# Fitting a nanobody to a face of strands and loops

A surface built from β-strands poses a mixed chemical problem: a binder must cover nonpolar side chains without leaving nearby charges and backbone groups short of partners. Here that surface belongs to a T9SS type A sorting domain-containing protein from the Bacteroidota/Chlorobiota group, and the binder is a 113-residue nanobody. All structures and outcomes are predicted, and none is measured.

Target sequence: MTACDSQQQQDEFVSSASDTPSGFVRTDSNGAIVDDDKDDWRIAPIYGGKVRLDPPYPNPATVDFVTIPVTILEFNSIQGGLSLRARDASGNLRTLDDILDSSDPGAYIFRFSPALLARTGLIRLFIFDRLGELVSYGDLMVE

Starting nanobody: QVQLQESGGGLVQAGGSLRLSCAASGNTDSIHVVGWYRQAPGKEREFVAAIFNGERTVYADSVKGRFTISRDNAKNTVYLQMNSLKPEDTAVYYCASDQRPYWGQGTQVTVSS

The predicted pose of the binder on its target:
């Protein structure tokens, strides 16, 4: 696979992140998947084999903190960390949580309060690397 | 505020099995993930397996199908069951959590051919 092929796949992945949400992965408060959505929380092509995400829980989010499990599989595959973000009412990306040192392989989490979203309904979340490259996206139902 | 203690290492022949334990004490309700890592002499520490709240598990490709991570919440202990061991699995094994991000002494696993 050449660098041009990977960038084309990445551009298509980024374009898909702008699509209208088509569902979400339903999880209980213990993280068990109740109803899956295979389009959510896929890993960007340029990070395939390097990062794994599990769906946020609980989803729908109600009162407790939401947790998103992240596993870094390869040394030095994510430089400078990862950022979990969502768009505010003005369309600007706002940070919900950061993983600031992800150069080592290992298990990490994002953890944030649904109150930071300041609204209810189906909300798309984004995960970026430090350079602003999209790593993953998916949807959270806030009730 | 969280303490972790590895145990269960030893010498085993290739093809054999061993179970490692990571016992947690202190404010264990604040733990969201426990991971096992290993380091062989002259190599970088590498990820082996992790268990998140809700019993979700992740494995490195090199151990998938041979190792199983599990948790006993009554004992505040995470286990790594290692089957079909290979000489390449020889290393010091460490556990760590989101609430204790530093490394302890570890437990030595040696797999002889």

Numbering is sequential along each chain, not by an antibody scheme. Each round mutates the template, the best design so far, and mutations carry forward only where stated.

Initially, the binder's CDR1 loop sets His32 against target Ile109 and Arg111. Framework residues Tyr37 and Phe47 cover target Gly106, while CDR2 places Phe52 on target Pro69 and Ala107.

## CDR2 and the target's loops

Round 1 combines S30I, V33N, G54P and V58D, and the binder is predicted to be far looser than the template. No reliable pose emerges. Proline might disrupt Gly54's backbone hydrogen bond with target Asn30, and aspartate puts charge where Val58 meets target Arg52 and Thr71, but no mutation can be singled out.

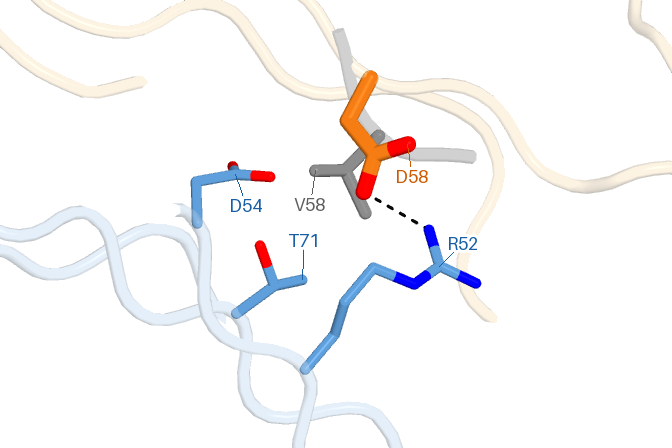
V58D beside target Arg52, Asp54 and Thr71, with the old side chain gray, the new one orange and target residues blue. Each close-up shows one of several predicted models, with close polar atoms joined by dashes; the description keeps to bonds found in a majority of the models.

In round 2, G54T taken alone may well bind far more tightly, according to the prediction. Gly54's backbone bond to target Asn30 gives way to threonine packing against target Gly31 and Tyr57, and binder Val33 settles onto target Ala107. A small side chain plausibly fills space that glycine leaves empty. This variant becomes the template.

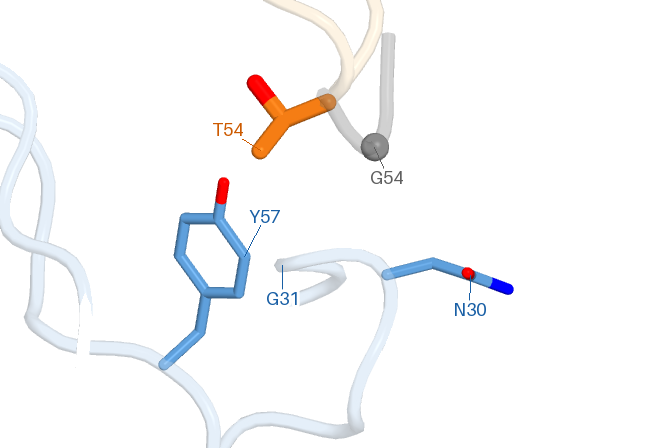
G54T with target Asn30, Gly31 and Tyr57.

## CDR3 and the strand around target Ile109

With E55G, Q99N and P101K in round 3, predicted binding goes up. Unlike the unengaged Gln99, Asn99 rests against target Tyr108 and hydrogen-bonds to the backbone of target Ile109. Binder Arg100 gains a salt bridge to target Asp104, though some packing elsewhere is lost. Positions 55 and 101 make no lasting contact before or after. The shorter amide may fit the strand better, but its effect is not isolated. All three mutations carry forward.

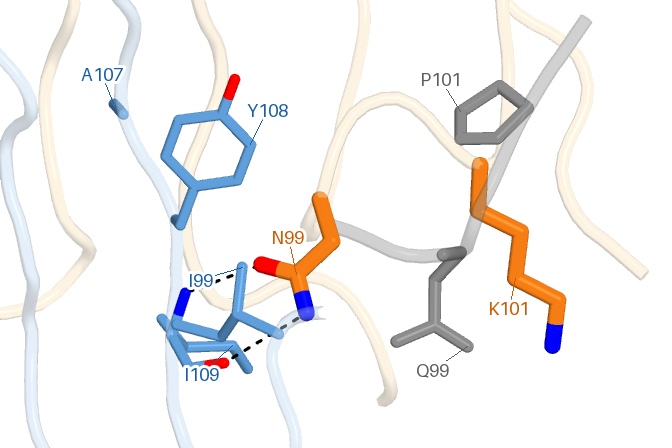
Q99N and P101K, with the old binder laid onto the new pose, near target Ile99, Ala107, Tyr108 and Ile109.

Round 4's mutant, F52I with R56Q and N99V, is expected to bind far less avidly. It has no dependable pose. The mutations remove Phe52's ring, Arg56's charge opposite target Asp54, and Asn99's amide together, so the cause stays unresolved.

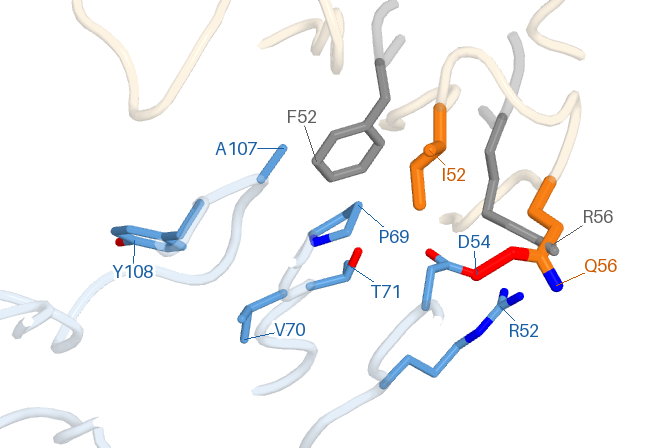
F52I and R56Q near target Asp54, Pro69 and Ala107.

In round 5's D98P variant, the modelled association is weaker than the template's. Proline leans on target Ile109, which Asp98 only grazes. That added contact does not explain the loss; proline's constrained backbone might.

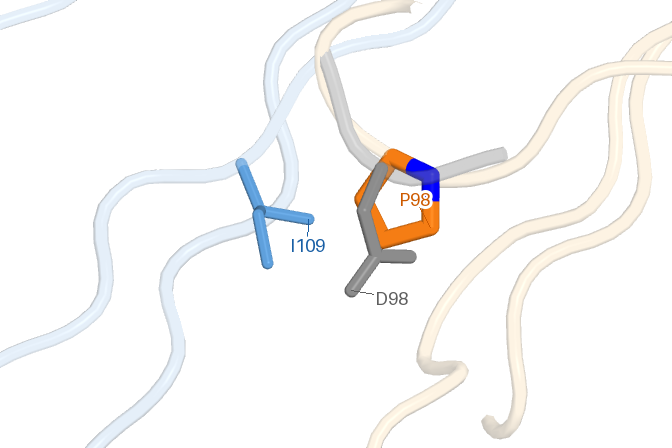
D98P beside target Ile109.

Round 6 tries N99Y, and the computed result is a much looser binder. Tyrosine keeps the backbone hydrogen bond to target Ile109 but shifts its packing there from target Tyr108. Binder Arg100 also loses a salt bridge to target Asp101. The large ring may unsettle this stretch of CDR3.

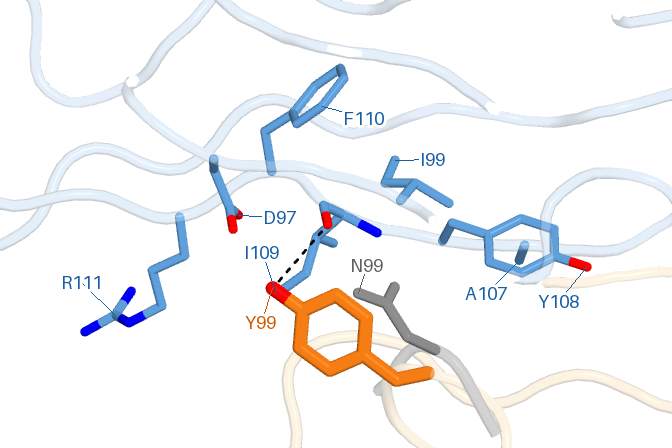
N99Y among target Ala107, Tyr108, Ile109 and Phe110.

Taken together, V33L, N53T, D98N and R100I in round 7 give a variant predicted to bind less tightly. Leu33 and Asn98 gain packing on target Ile109, and Thr53 hydrogen-bonds to target Tyr57. Ile100, however, replaces none of arginine's salt bridges to target Asp101 and Asp104, nor its hydrogen bond to target Tyr108. Losing these may outweigh the gains.

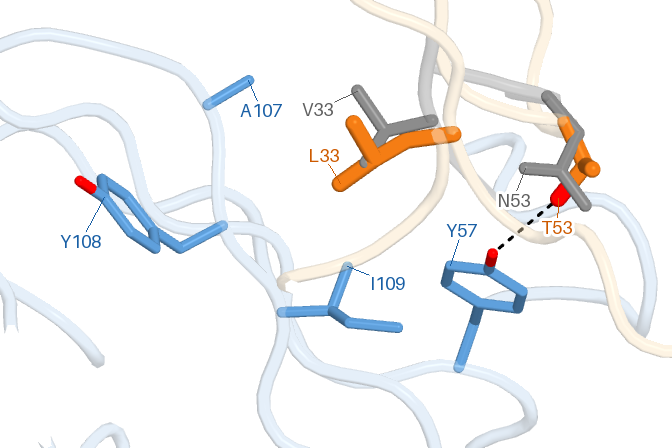
V33L and N53T with target Tyr57, Ala107, Tyr108 and Ile109.

## The central patch and its polar neighbours

With A50L in round 8, predicted binding drops sharply. Ala50 only brushes target Ala107, whereas leucine presses on it and on target Gly106. Despite gains elsewhere, binder Phe52 loses target Ile109, Val58 loses target Thr71, and Arg100 loses target Asp101. Leucine's particular shape may displace its neighbours.

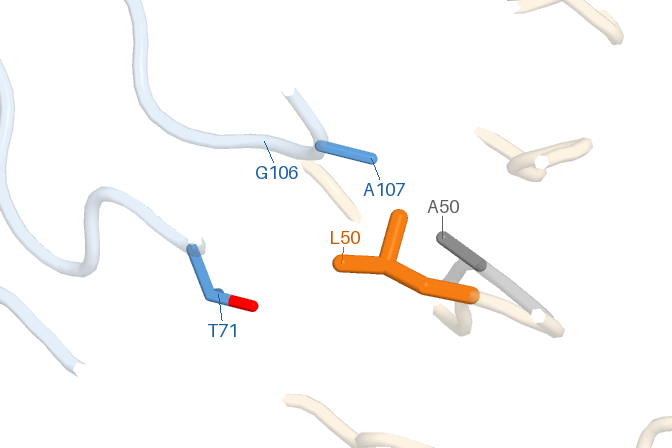
A50L near target Thr71, Gly106 and Ala107.

Round 9's mutant, carrying D29S, V33A, R56S and D98A, is expected to bind more avidly. Ser56 trades arginine's salt bridge with target Asp54 for hydrogen bonds to target Arg52 and Asp54; a small hydroxyl may suit these opposite charges. Ala98 nestles against target Ile109, and binder Asn99 gains a backbone-to-backbone bond with target Ala107, although His32 loses its hydrogen bond to target Arg111. Positions 29 and 33 still make little or no contact. Credit belongs to the set, which enters the template.

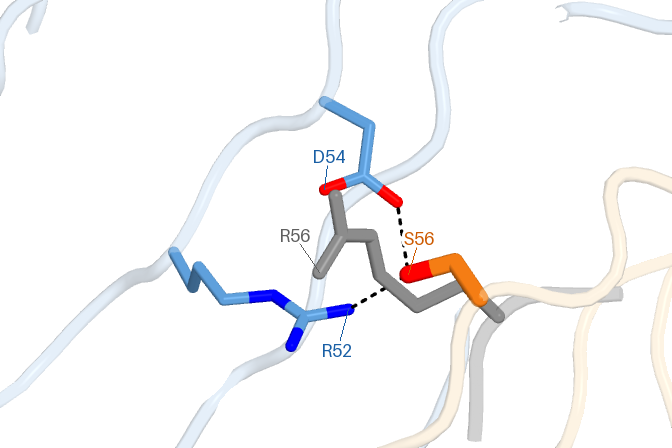
R56S with target Arg52 and Asp54.

## Binder positions 52 and 98 and their surroundings

In round 10, with F52Y, A98G and R100Y, the modelled association is far weaker. Tyr52 adds hydrogen bonds, but Gly98 gives up alanine's packing on target Ile109, and Tyr100 lies against target Asp104 without arginine's salt bridge. Binder Tyr37 also lets go of target Gly106 and Ala107. Any of these losses could matter.

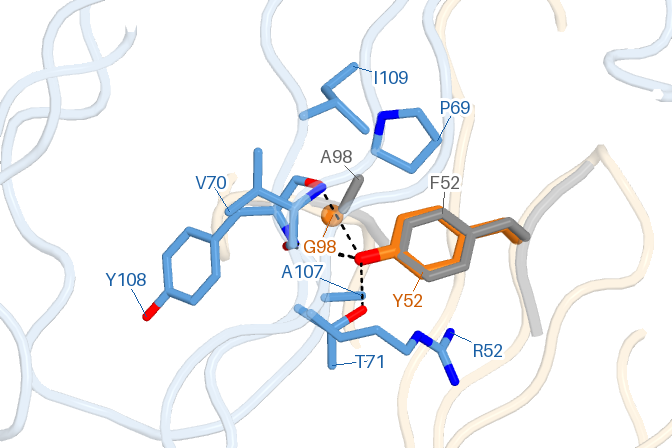
F52Y and A98G near target Pro69, Thr71, Ala107 and Ile109.

Round 11 isolates F52I, and the binder is predicted to be looser. Isoleucine keeps target Pro69 but no longer reaches target Ala107 or Ile109, and binder His32 rearranges its contacts. A flat ring apparently spans the neighbouring strands better than a branched chain does.

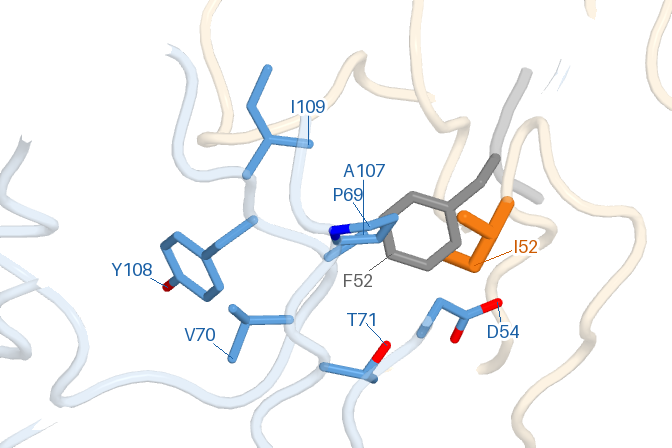
F52I with target Pro69, Ala107 and Ile109.

On its own, A98L in round 12 may well bind far less tightly, as modelled. Although larger than alanine, leucine only skims target Ile109. Binder Tyr37 loses target Gly106 and Ala107, and Thr54 loses target Gly31, suggesting that the nanobody shifts as a whole.

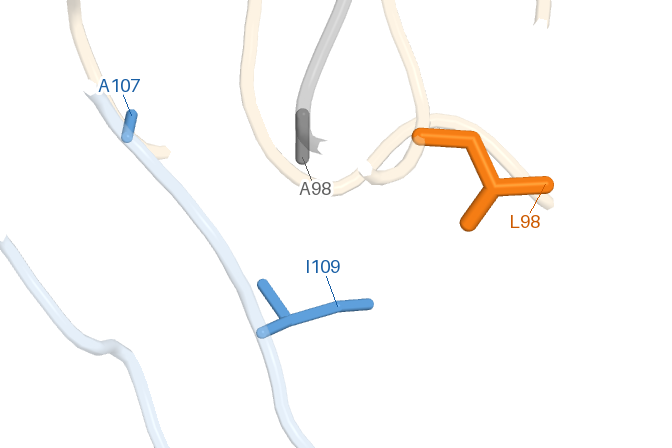
A98L beside target Ala107 and Ile109.

With A98W in round 13, computed binding goes down. Tryptophan retains alanine's packing on target Ile109, and binder Asn53 gains a hydrogen bond to target Tyr57, so the contacts leave the decline unexplained. Since leucine fares worse, the penalty does not simply follow size.

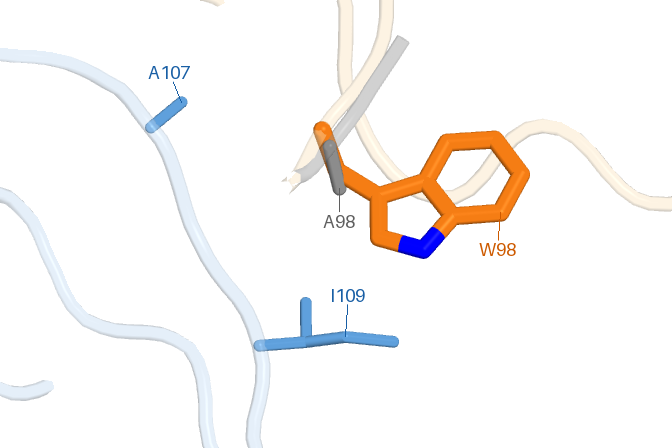
A98W beside target Ala107 and Ile109.

Round 14's mutant, combining A50I, F52Y and V58T, is expected to bind about as the template does. Ile50 adds packing on target Gly106 and Ala107, while binder Phe47 loses its hold on that glycine. Tyr52 adds hydrogen bonds, and Thr58 swaps packing on target Arg52 for a hydrogen bond. Position 50 can therefore accept some bulk, at least in this company.

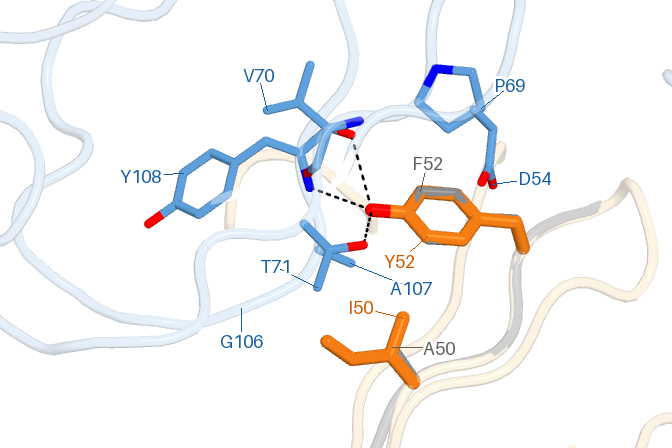
F52Y and A50I near target Pro69, Thr71, Gly106 and Ala107.

With F52Y alone in round 15, the modelled association is about as strong as the template's. The ring keeps its packing, and new hydrogen bonds reach target Thr71 and the backbone of target Val70 and Tyr108. They may only repay the cost of stripping water from the hydroxyl.

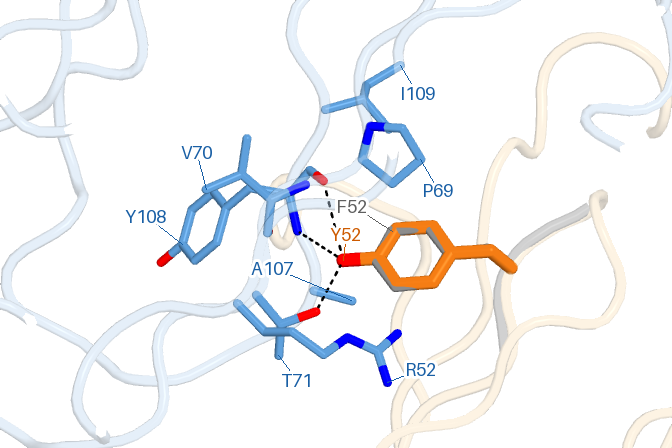
F52Y with target Val70, Thr71 and Tyr108.

Round 16 tries F52W, and the prediction is a looser binder. Tryptophan keeps phenylalanine's partners and adds target Val70. The contacts alone do not account for the loss, though the larger ring may crowd the site.

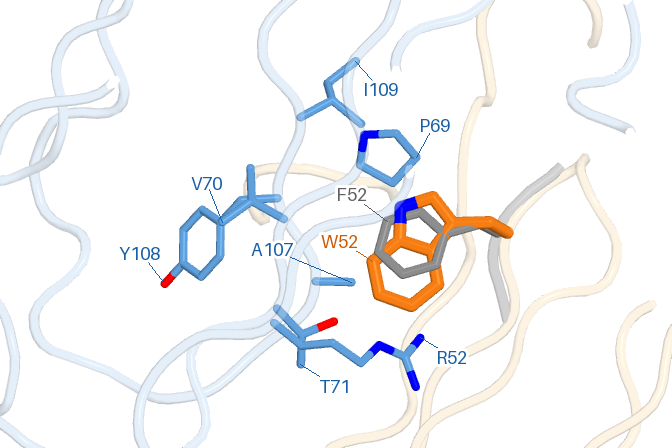
F52W with target Pro69, Val70, Ala107 and Ile109.

## The whole interface

The best design is the round 9 template, predicted to bind far better than the start. It carries D29S, V33A, G54T, E55G, R56S, D98A, Q99N and P101K.

Final sequence: QVQLQESGGGLVQAGGSLRLSCAASGNTSSIHAVGWYRQAPGKEREFVAAIFNTGSTVYADSVKGRFTISRDNAKNTVYLQMNSLKPEDTAVYYCASANRKYWGQGTQVTVSS

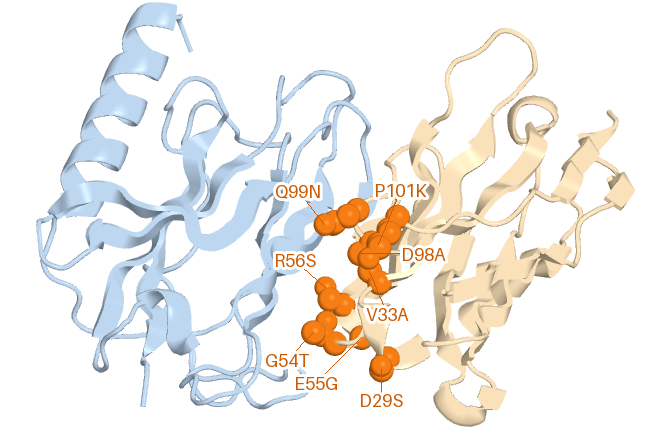
The final complex, with the target pale blue, the binder pale orange and side chains that differ from the start as orange spheres.

The predictions favor phenylalanine or tyrosine at binder position 52, spanning target Pro69, Ala107 and Ile109, and threonine at 54 against target Gly31 and Tyr57. Binder His32, Tyr37, Phe47 and Val58 supply the surrounding packing. With less certainty, because the evidence comes largely from combined mutations, they favor a small hydroxyl at 56, alanine at 98, a compact amide at 99 along the target strand, and arginine at 100 facing target Asp104.

They disfavor isoleucine or tryptophan at 52, leucine at 50, tyrosine at 99, and proline or bulky side chains at 98. On this target, a new contact is seldom predicted to help if it dislodges binder Tyr37 or costs the salt bridge to target Asp104.